# Side-chain replacements in a minibinder against Csl4

Target, the exosome complex component Csl4 from a Nitrososphaeria archaeon: MSSPEPRKKLVLPGDRLCIIEEFIPKKGARALPTGDVVSTTIGCPEYDHKKHEVTVMPIKEVEKLNVGDIVLCEVQDAQEKLAGCSIIARNGRRLKNVWSGVIIRAPSTLTVGDLVIAKIIDELAGIYTLTINERGLGIALAFCDKCGSQLIRGRTGLYCTRCRKIYRKKVVPYYGNINKIADIFGLQSMSRTGEK

Starting binder, 82 residues: SKEEILEKLFEKILKFFNEELKEAKEILEKIQEKKLKENELDEEEKEEEYKDFQLSKKLAFKQYVNIVDYHLNVLKDLLFDN

Modelled complex:
């Protein structure tokens, strides 16, 4: 009979798993130009000898974002047609990690600090590409650039009641409704036990 | 000490992800080169493309930091929570 299966070992990003001729890399693994297959995460390798595939199962839950996901973002850098942002929640839940995204064809009215509902449409060079140019997407919450107060939705646009300034921004129908935003992204307190 | 072990393991991980950042930057450079060569851009359009390219590089670095931070926290959990 064959020997017992070896104990699982943790691998680190960059650890060699095999050569490409032995197993095809799947989740958590990649091939290098040398033909070596290496881990891209901290986890336990799993070898499928029937499919000749290797997967690295992360030791800690990794939150993966996919094309088509609806996300909550905070604008960090605003340019004429692009806005760099931090992705902080996905439809259905808050993310444990912050991820980097870029809103393309961004309206010039986006400013730093705006909370935006966006859709992931691509991933390029490790950066998520986002759009707000579809129905149901846009600014969910915005703030006055002079005093920092939350802008209030009025009939002609968004208002800062303190500075008495009007802002014109593309907003979602539930703009400013914190409870609705929290419901969409699973940001509600589950209970009073959320302290860490 | 566990702190010295953490630093050594983290340095190894950092080396890997630094290489991935270099690859990301090369991808961004190739995309920019294609845009500049395949389109007839005036000087204003070229300046806008350079600003967009710089933002993209900044975002790639931020993503690298995010990935590295995730892995650092995993290492800390492994070394200090068991």
């Amino acid at each position: 009979m064959s020997s017992p299966e070896p104990r699982k070992k943790l691998v680190l990003p960059g650890d060699r798993l095999c050569i490409i001729e032995e197993f095809i890399p799947k989740k958590g693994a990649r091939a290098l130009p040398t033909g070596d297959v290496v881990s891209t995460t901290i986890g336990c390798p799993e070898y499928d000898h029937k499919k000749h595939e290797v997967t690295v199962m992360p030791i800690k839950e990794v939150e993966k974002l996919n094309v088509g996901d609806i996300v909550l973002c905070e604008v960090q850098d605003a340019q004429e047609k692009l806005a760099g942002c931090s992705i902080i929640a996905r439809n259905g839940r808050r993310l444990k990690n912050v991820w980097s995204g870029v809103i393309i064809r961004a309206p010039s009215t986006l400013t730093v600090g705006d909370l935006v509902i966006a859709k992931i449409i691509d991933e390029l060079a490790g950066i998520y590409t986002l759009t707000i140019n579809e129905r149901g997407l846009g600014i969910a919450l915005a703030f006055c650039d002079k005093c920092g107060s939350q802008l209030i939705r009025g009939r002609t646009g968004l208002y800062c009641t303190r500075c008495r300034k009007i802002y014109r921004k593309k907003v979602v129908p539930y703009y400013g409704n914190i409870n609705k935003i929290a419901d969409i992204f699973g940001l509600q307190s589950m209970s009073r036990t959320g302290e860490k | 000490s566990k702190e010295e072990i953490l630093e050594k393991l983290f340095e190894k991980i950092l080396k890997f992800f630094n290489e991935e950042l270099k690859e990301a930057k090369e991808i961004l450079e190739k995309i920019q080169e294609k845009k500049l060569k395949e389109n007839e851009l005036d000087e204003e359009e070229k300046e806008e493309e350079y600003k967009d390219f710089q933002l993209s590089k900044k975002l790639a670095f931020k993503q690298y930091v995010n990935i590295v931070d995730y892995h650092l926290n995993v290492l800390k959990d492994l070394l200090f929570d068991n």

The binder meets the target with two helices. Helix 1 runs past the target's Pro13, Arg30 and Ala125. Helix 2 crosses strands bearing Trp99, Val102 and Ile127, then reaches loops around Ile42 and Lys60.

All structures and effects described here are computed predictions, not measurements. Each round alters the running best, initially the starting binder, and is compared with it.

## Round 1: Phe16Trp, Leu59Ile, Val74Asp

Together, Phe16Trp, Leu59Ile and Val74Asp rank far worse, and the model cannot place the binder reliably. In the starting design, Phe16 lies over the target's Pro13, Gly14 and Thr40, Leu59 rests on its Gly84, Val102 and Ile127, and Val74 touches its Ile42 and Lys60. The replacements add bulk, move a branch point and put a charge beside a hydrophobic residue, respectively. Any of these could spoil the fit, and none is kept.

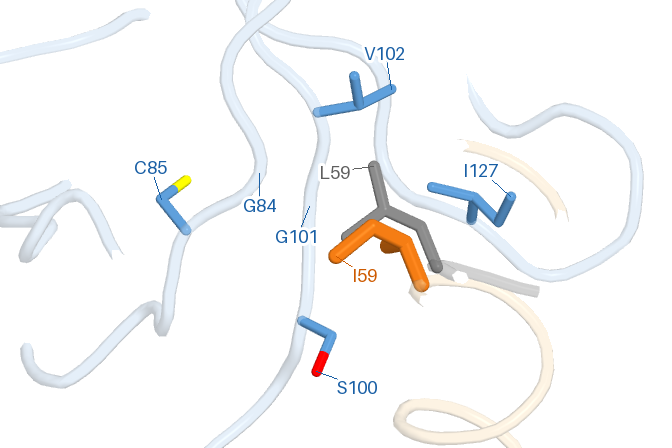
Leu59Ile near the target's Gly84, Val102 and Ile127, with the old side chain gray, the new one orange and target residues blue. Here and below, any dashes link polar atoms that lie close in one sampled model; the description keeps to bonds found in a majority of the models.

## Round 2: His71Asp

On its own, His71Asp is predicted to impair binding severely. The histidine, on helix 2, packs against the target's Pro13 and Ile42, while aspartate reaches only Ile42. One lost contact seems too little to explain the drop. The cost of stripping water from a carboxylate on this nonpolar patch probably contributes. His71 stays.

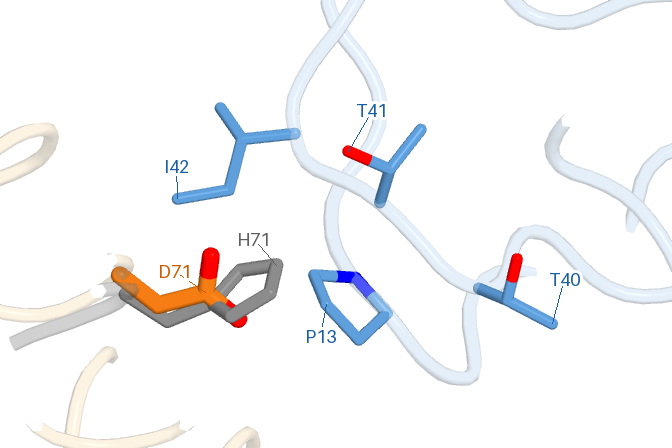
His71Asp beside the target's Pro13 and Ile42.

## Round 3: Leu9Tyr, Ile27Pro, Ile67Val

The design with Leu9Tyr, Ile27Pro and Ile67Val ranks far worse and is dropped. The original side chains make hydrophobic contacts with the target's Leu12, Ala125 and Trp99, respectively, but the variant has no dependable bound structure to compare. Proline is a natural suspect because it lacks the backbone NH that helix 1 needs, though the larger tyrosine or shorter valine could also matter.

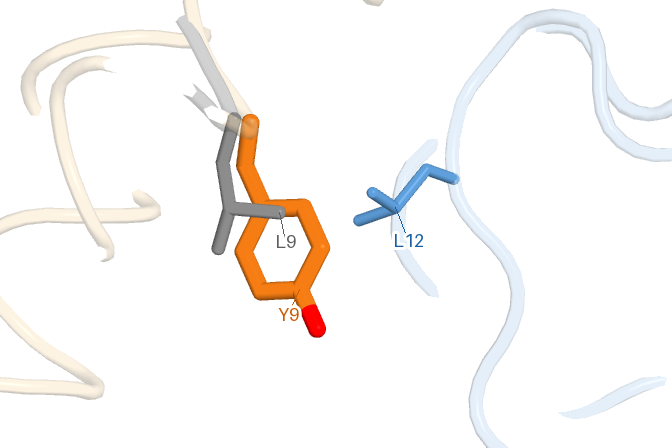
Leu9Tyr next to the target's Leu12.

## Round 4: Glu20Pro, Glu23Ile, Lys58Glu

A large loss in predicted binding follows from Glu20Pro, Glu23Ile and Lys58Glu, leaving the binder's position uncertain. In the running best, both glutamates form salt bridges with the target's Arg30, and Lys58 pairs with the target's Asp77. The replacements remove those charge pairings, bring an acid toward an acid and put proline inside a helix. Their separate costs are unknown, and all are discarded.

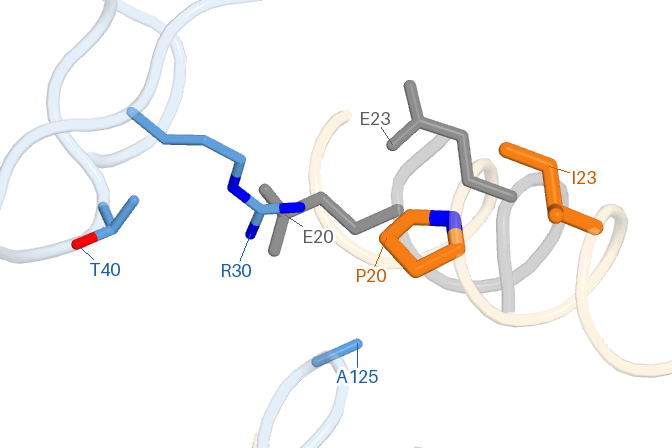
Glu20Pro and Glu23Ile with the target's Arg30, Thr40 and Ala125.

## Round 5: Ala60Trp

Ala60Trp alone makes the design rank far worse. The alanine's methyl group, on helix 2, sits against the target's Ile127, and with tryptophan no convincing complex emerges. The likely reading is that the helix lies too close to the target here to accommodate an indole ring. Alanine is retained.

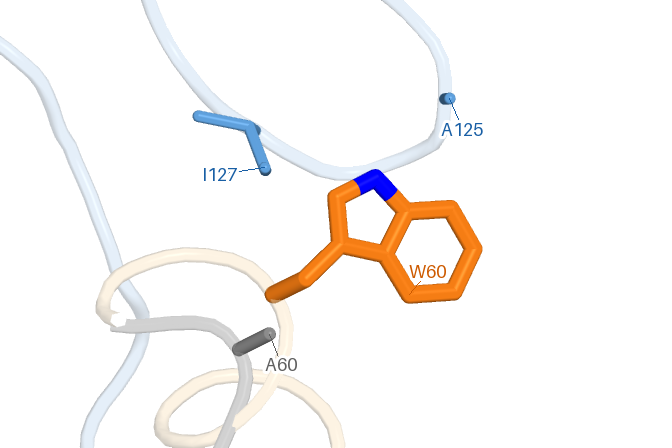
Ala60Trp near the target's Ala125 and Ile127.

## Round 6: Ala24Asn

Ala24Asn is predicted to improve binding and becomes the running best. Alanine at this helix 1 position simply touches the target's Ala125. Asparagine keeps that contact and adds a hydrogen bond to the Ala125 backbone, which plausibly explains the gain: a short amide can reach a loop's exposed peptide groups without adding much bulk. The improvement comes even though the binder's Tyr70 loses its hydrogen bond to the target's Lys60 backbone and its contact with Val62.

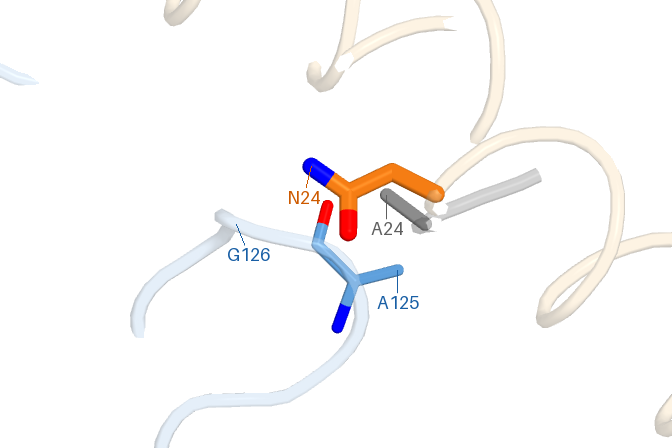
Ala24Asn beside the target's Ala125 and Gly126.

## Round 7: Phe17Leu, Leu28Phe, Gln63Ile

Combining Phe17Leu, Leu28Phe and Gln63Ile ranks far worse, with no trustworthy placement on the target. Phe17 normally contacts the target's Pro13 and Leu28 its Ala125, while Gln63 hydrogen bonds to the target backbone at Ser100 and Gly126. Isoleucine cannot make those bonds and might leave polar groups covered but unpaired. The two size changes on helix 1 may share the blame, and the running best stands.

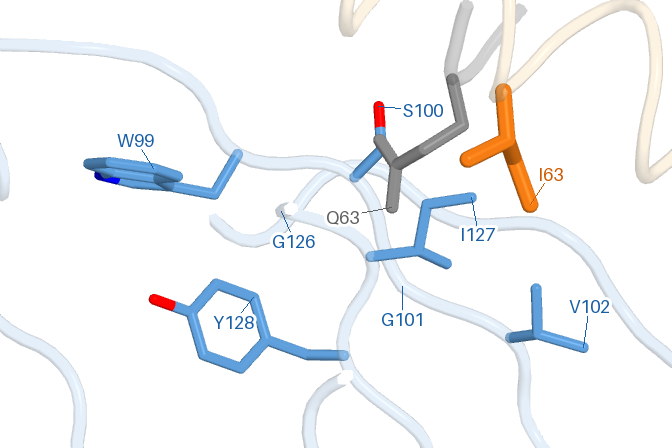
Gln63Ile among the target's Trp99, Ser100, Gly126 and Ile127.

## Round 8: Glu20Arg, Leu59Lys, Lys62Arg

Glu20Arg, Leu59Lys and Lys62Arg are together predicted to impair binding greatly, so they are set aside. The variant's bound structure is too uncertain to read. Arg20 would face the target's Arg30 where a salt bridge had been, and Lys59 would bring charge onto the target's hydrophobic Val102 and Ile127. Both look more disruptive than the conservative swap of Lys62, which now only grazes the target, but the round cannot separate them.

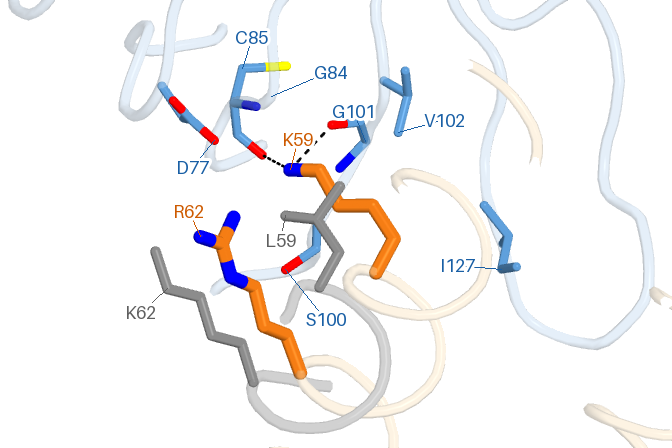
Leu59Lys and Lys62Arg with the target's Asp77, Ser100, Val102 and Ile127.

## Round 9: Lys12Tyr, Glu48Lys, His71Tyr

With Lys12Tyr, Glu48Lys and His71Tyr, the design ranks far worse and has no well-defined binding mode. Glu48 sits near the target's Glu80, so reversing its charge could relieve a repulsion. However, Tyr12 gives up the salt bridge to the target's Asp15, and Tyr71 brings a larger ring to its Pro13 and Ile42. Any benefit from Lys48 is hidden, and nothing carries forward.

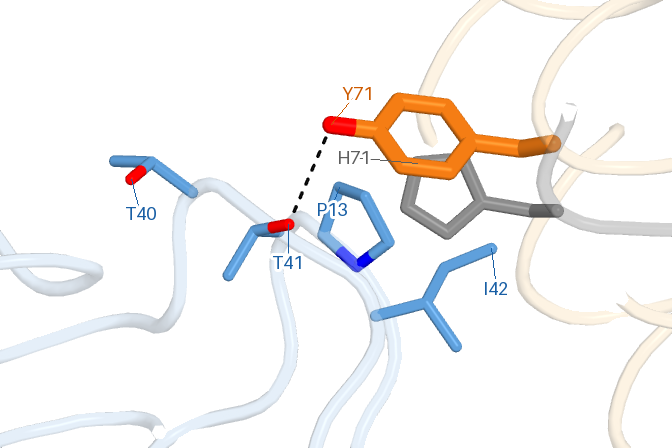
His71Tyr near the target's Pro13, Thr40 and Ile42.

## Round 10: Ile27Met, Leu55Ala, Tyr70Met

The set Ile27Met, Leu55Ala and Tyr70Met ranks worse and is not kept. Both methionines reach further across the target: Met27 adds Leu124 to the existing Ala125 contact, and Met70 adds Val62 and Glu63 to Asn97 and Trp99.

Meanwhile, Ala55 has no consistent target contact, whereas leucine lay against the target's Asp77 and Gln79. The binder's Lys58 salt bridge and Asn24 hydrogen bond also disappear. These losses may outweigh the new packing, although no single replacement can be held responsible.

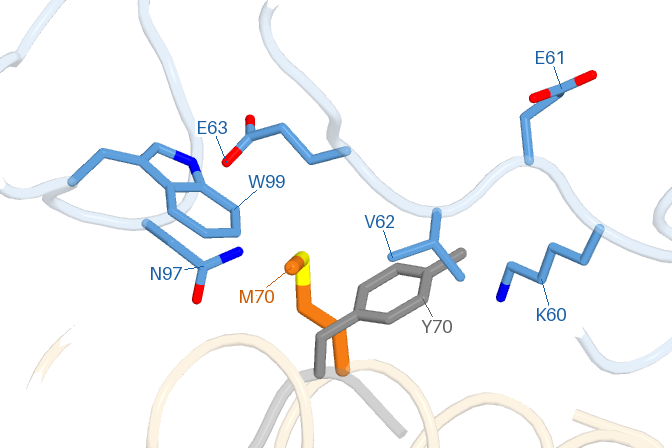
Tyr70Met with the target's Val62, Glu63, Asn97 and Trp99.

## Round 11: Tyr70Leu

Tyr70Leu leaves predicted binding about the same. Tyrosine contacts the target's Asn97 and Trp99, while leucine keeps Trp99 and trades Asn97 for Val62. The binder's Leu55, Leu59 and Gln63 also pick up contacts, without a net gain. Neither the aromatic ring nor the hydroxyl appears essential here. The running best keeps Tyr70.

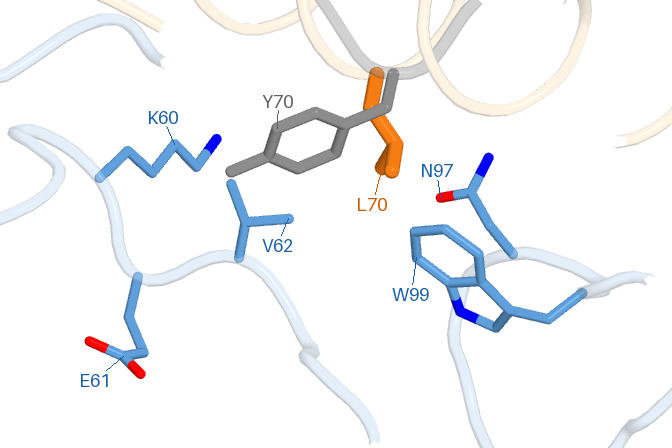
Tyr70Leu beside the target's Val62, Asn97 and Trp99.

## Round 12: Ile31Phe, Leu55Tyr, Gln63Ser

Predicted binding falls steeply with Ile31Phe, Leu55Tyr and Gln63Ser, and the model finds no secure fit. Aromatic rings replace aliphatic side chains that touched the target's Leu124 (from position 31) and its Asp77 and Gln79 (from position 55). Serine is polar but may be too short to bridge the target's Ser100 and Gly126 as glutamine does. Crowding, lost hydrogen bonds or both could be at work, and the set is discarded.

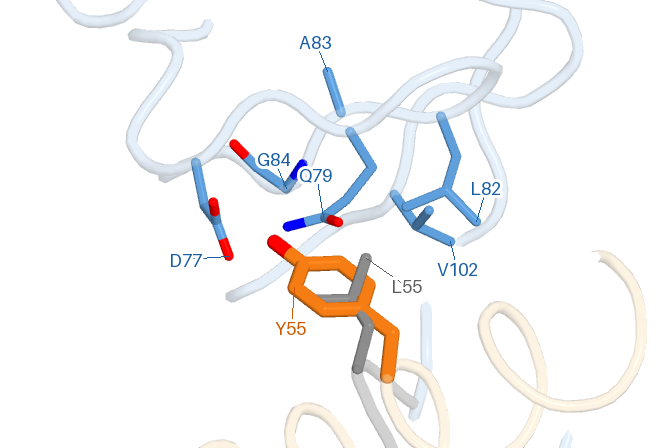
Leu55Tyr near the target's Asp77, Gln79, Leu82 and Gly84.

## Round 13: Leu9Lys, Phe16Trp, Lys62Pro

Leu9Lys, Phe16Trp and Lys62Pro give a design that ranks far worse, with its placement unresolved. Lys9 puts a charge by the target's Leu12, and Trp16 enlarges a ring already in contact with the target's Pro13, Gly14, Val38 and Thr40. Although Lys62 hardly meets the target, proline there could distort the middle of helix 2. Trp16 has now appeared in two poor designs, but never alone, so its own effect remains open. The running best is unchanged.

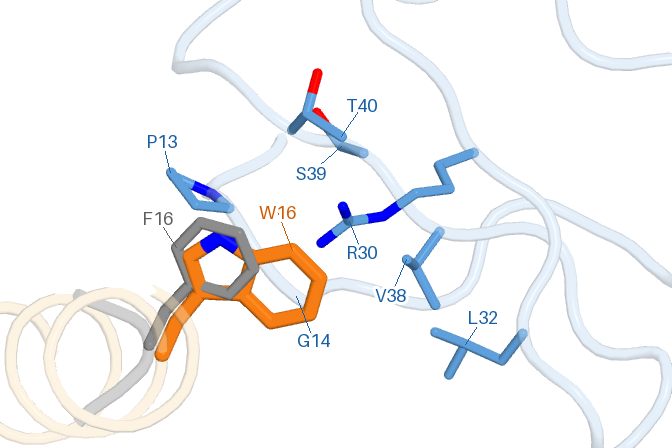
Phe16Trp over the target's Pro13, Gly14, Val38 and Thr40.

## Round 14: Ser56Leu, Gln63Asn, Tyr70Ile

Together, Ser56Leu, Gln63Asn and Tyr70Ile rank better and carry forward. Ser56 only brushes the target's Ile127, whereas leucine packs against Leu82, Val102 and Ile127. Asn63 preserves the hydrogen bonds to the target's Ser100 and Gly126 backbone and also touches Trp99. Ile70 keeps the contacts with the target's Asn97 and Trp99 and adds Val62.

Filling the hydrophobic patch at position 56 is an attractive explanation, but no variant isolates it. The binder also loses the Asn24 hydrogen bond and Ile31's contact with the target's Leu124, so that bond is evidently not required for a better ranking.

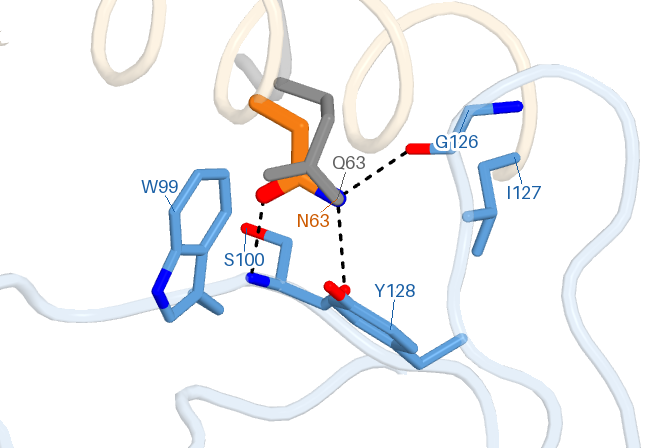
Gln63Asn with the target's Trp99, Ser100 and Gly126.

## Round 15: Asn63Val, Asn66Val, Asp77Leu

The replacements Asn63Val, Asn66Val and Asp77Leu are predicted to impair binding heavily, and no reliable complex results. Asn63 bonds to the target backbone at Ser100 and Gly126, Asn66 does so at Val98, and the binder's Asp77 forms a salt bridge with the target's Lys60. Nonpolar side chains can do none of this, which probably accounts for the drop, though the individual shares are unknown. All three are rejected.

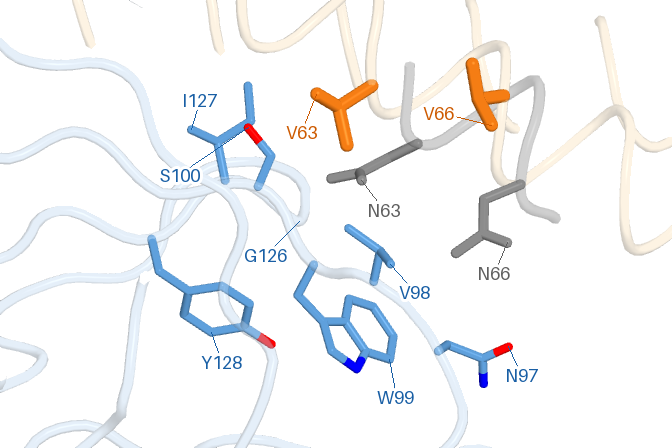
Asn63Val and Asn66Val along the target's Val98, Trp99, Ser100 and Gly126.

## The resulting design

The overall best is the round 14 design, carrying Ala24Asn, Ser56Leu, Gln63Asn and Tyr70Ile. It ranks far better than the start, and its interface is predicted with confidence.

Its sequence: SKEEILEKLFEKILKFFNEELKENKEILEKIQEKKLKENELDEEEKEEEYKDFQLLKKLAFKNYVNIVDIHLNVLKDLLFDN

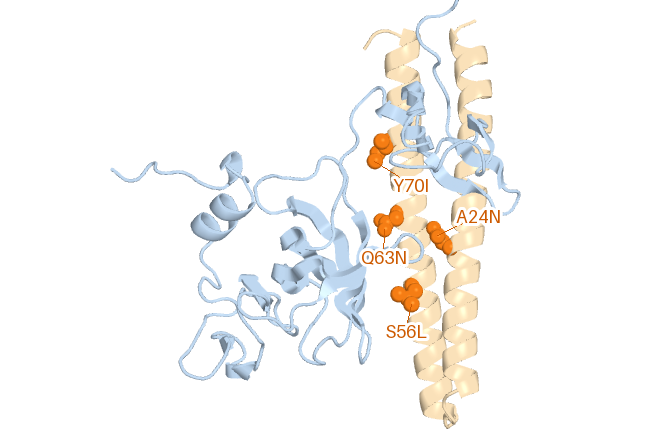
The whole final complex, with the target pale blue, the binder pale orange and side chains that differ from the start as orange spheres.

## What this target wants from a binder

The predictions favor an aliphatic cluster on helix 2, with Leu55, Leu56 and Leu59 collectively covering the target's Leu82, Gly84, Val102 and Ile127, and a small Ala60 alongside. Next to it, the preferred designs have amides at 63 and 66 that bond to the target's backbone. Ile67 and a hydrophobic residue at 70, which need not be aromatic, cover the target's Trp99, while His71, Val74 and Leu75 meet its Ile42.

On helix 1, Ile13, Phe16 and Phe17 gather around the target's Pro13, and asparagine is favored over alanine at 24, beside the target's Ala125. The best model also keeps complementary charges: binder Lys12 with target Asp15, Glu20 and Glu23 with target Arg30, Lys58 with target Asp77, and binder Asp77 with target Lys60.

The clearest things to avoid are tryptophan at 60 and aspartate at 71, each strongly disfavored on its own. The predictions also argue against helical prolines, charges on hydrophobic patches, broken salt bridges and loss of the amide at 63, though that evidence comes only from combined replacements.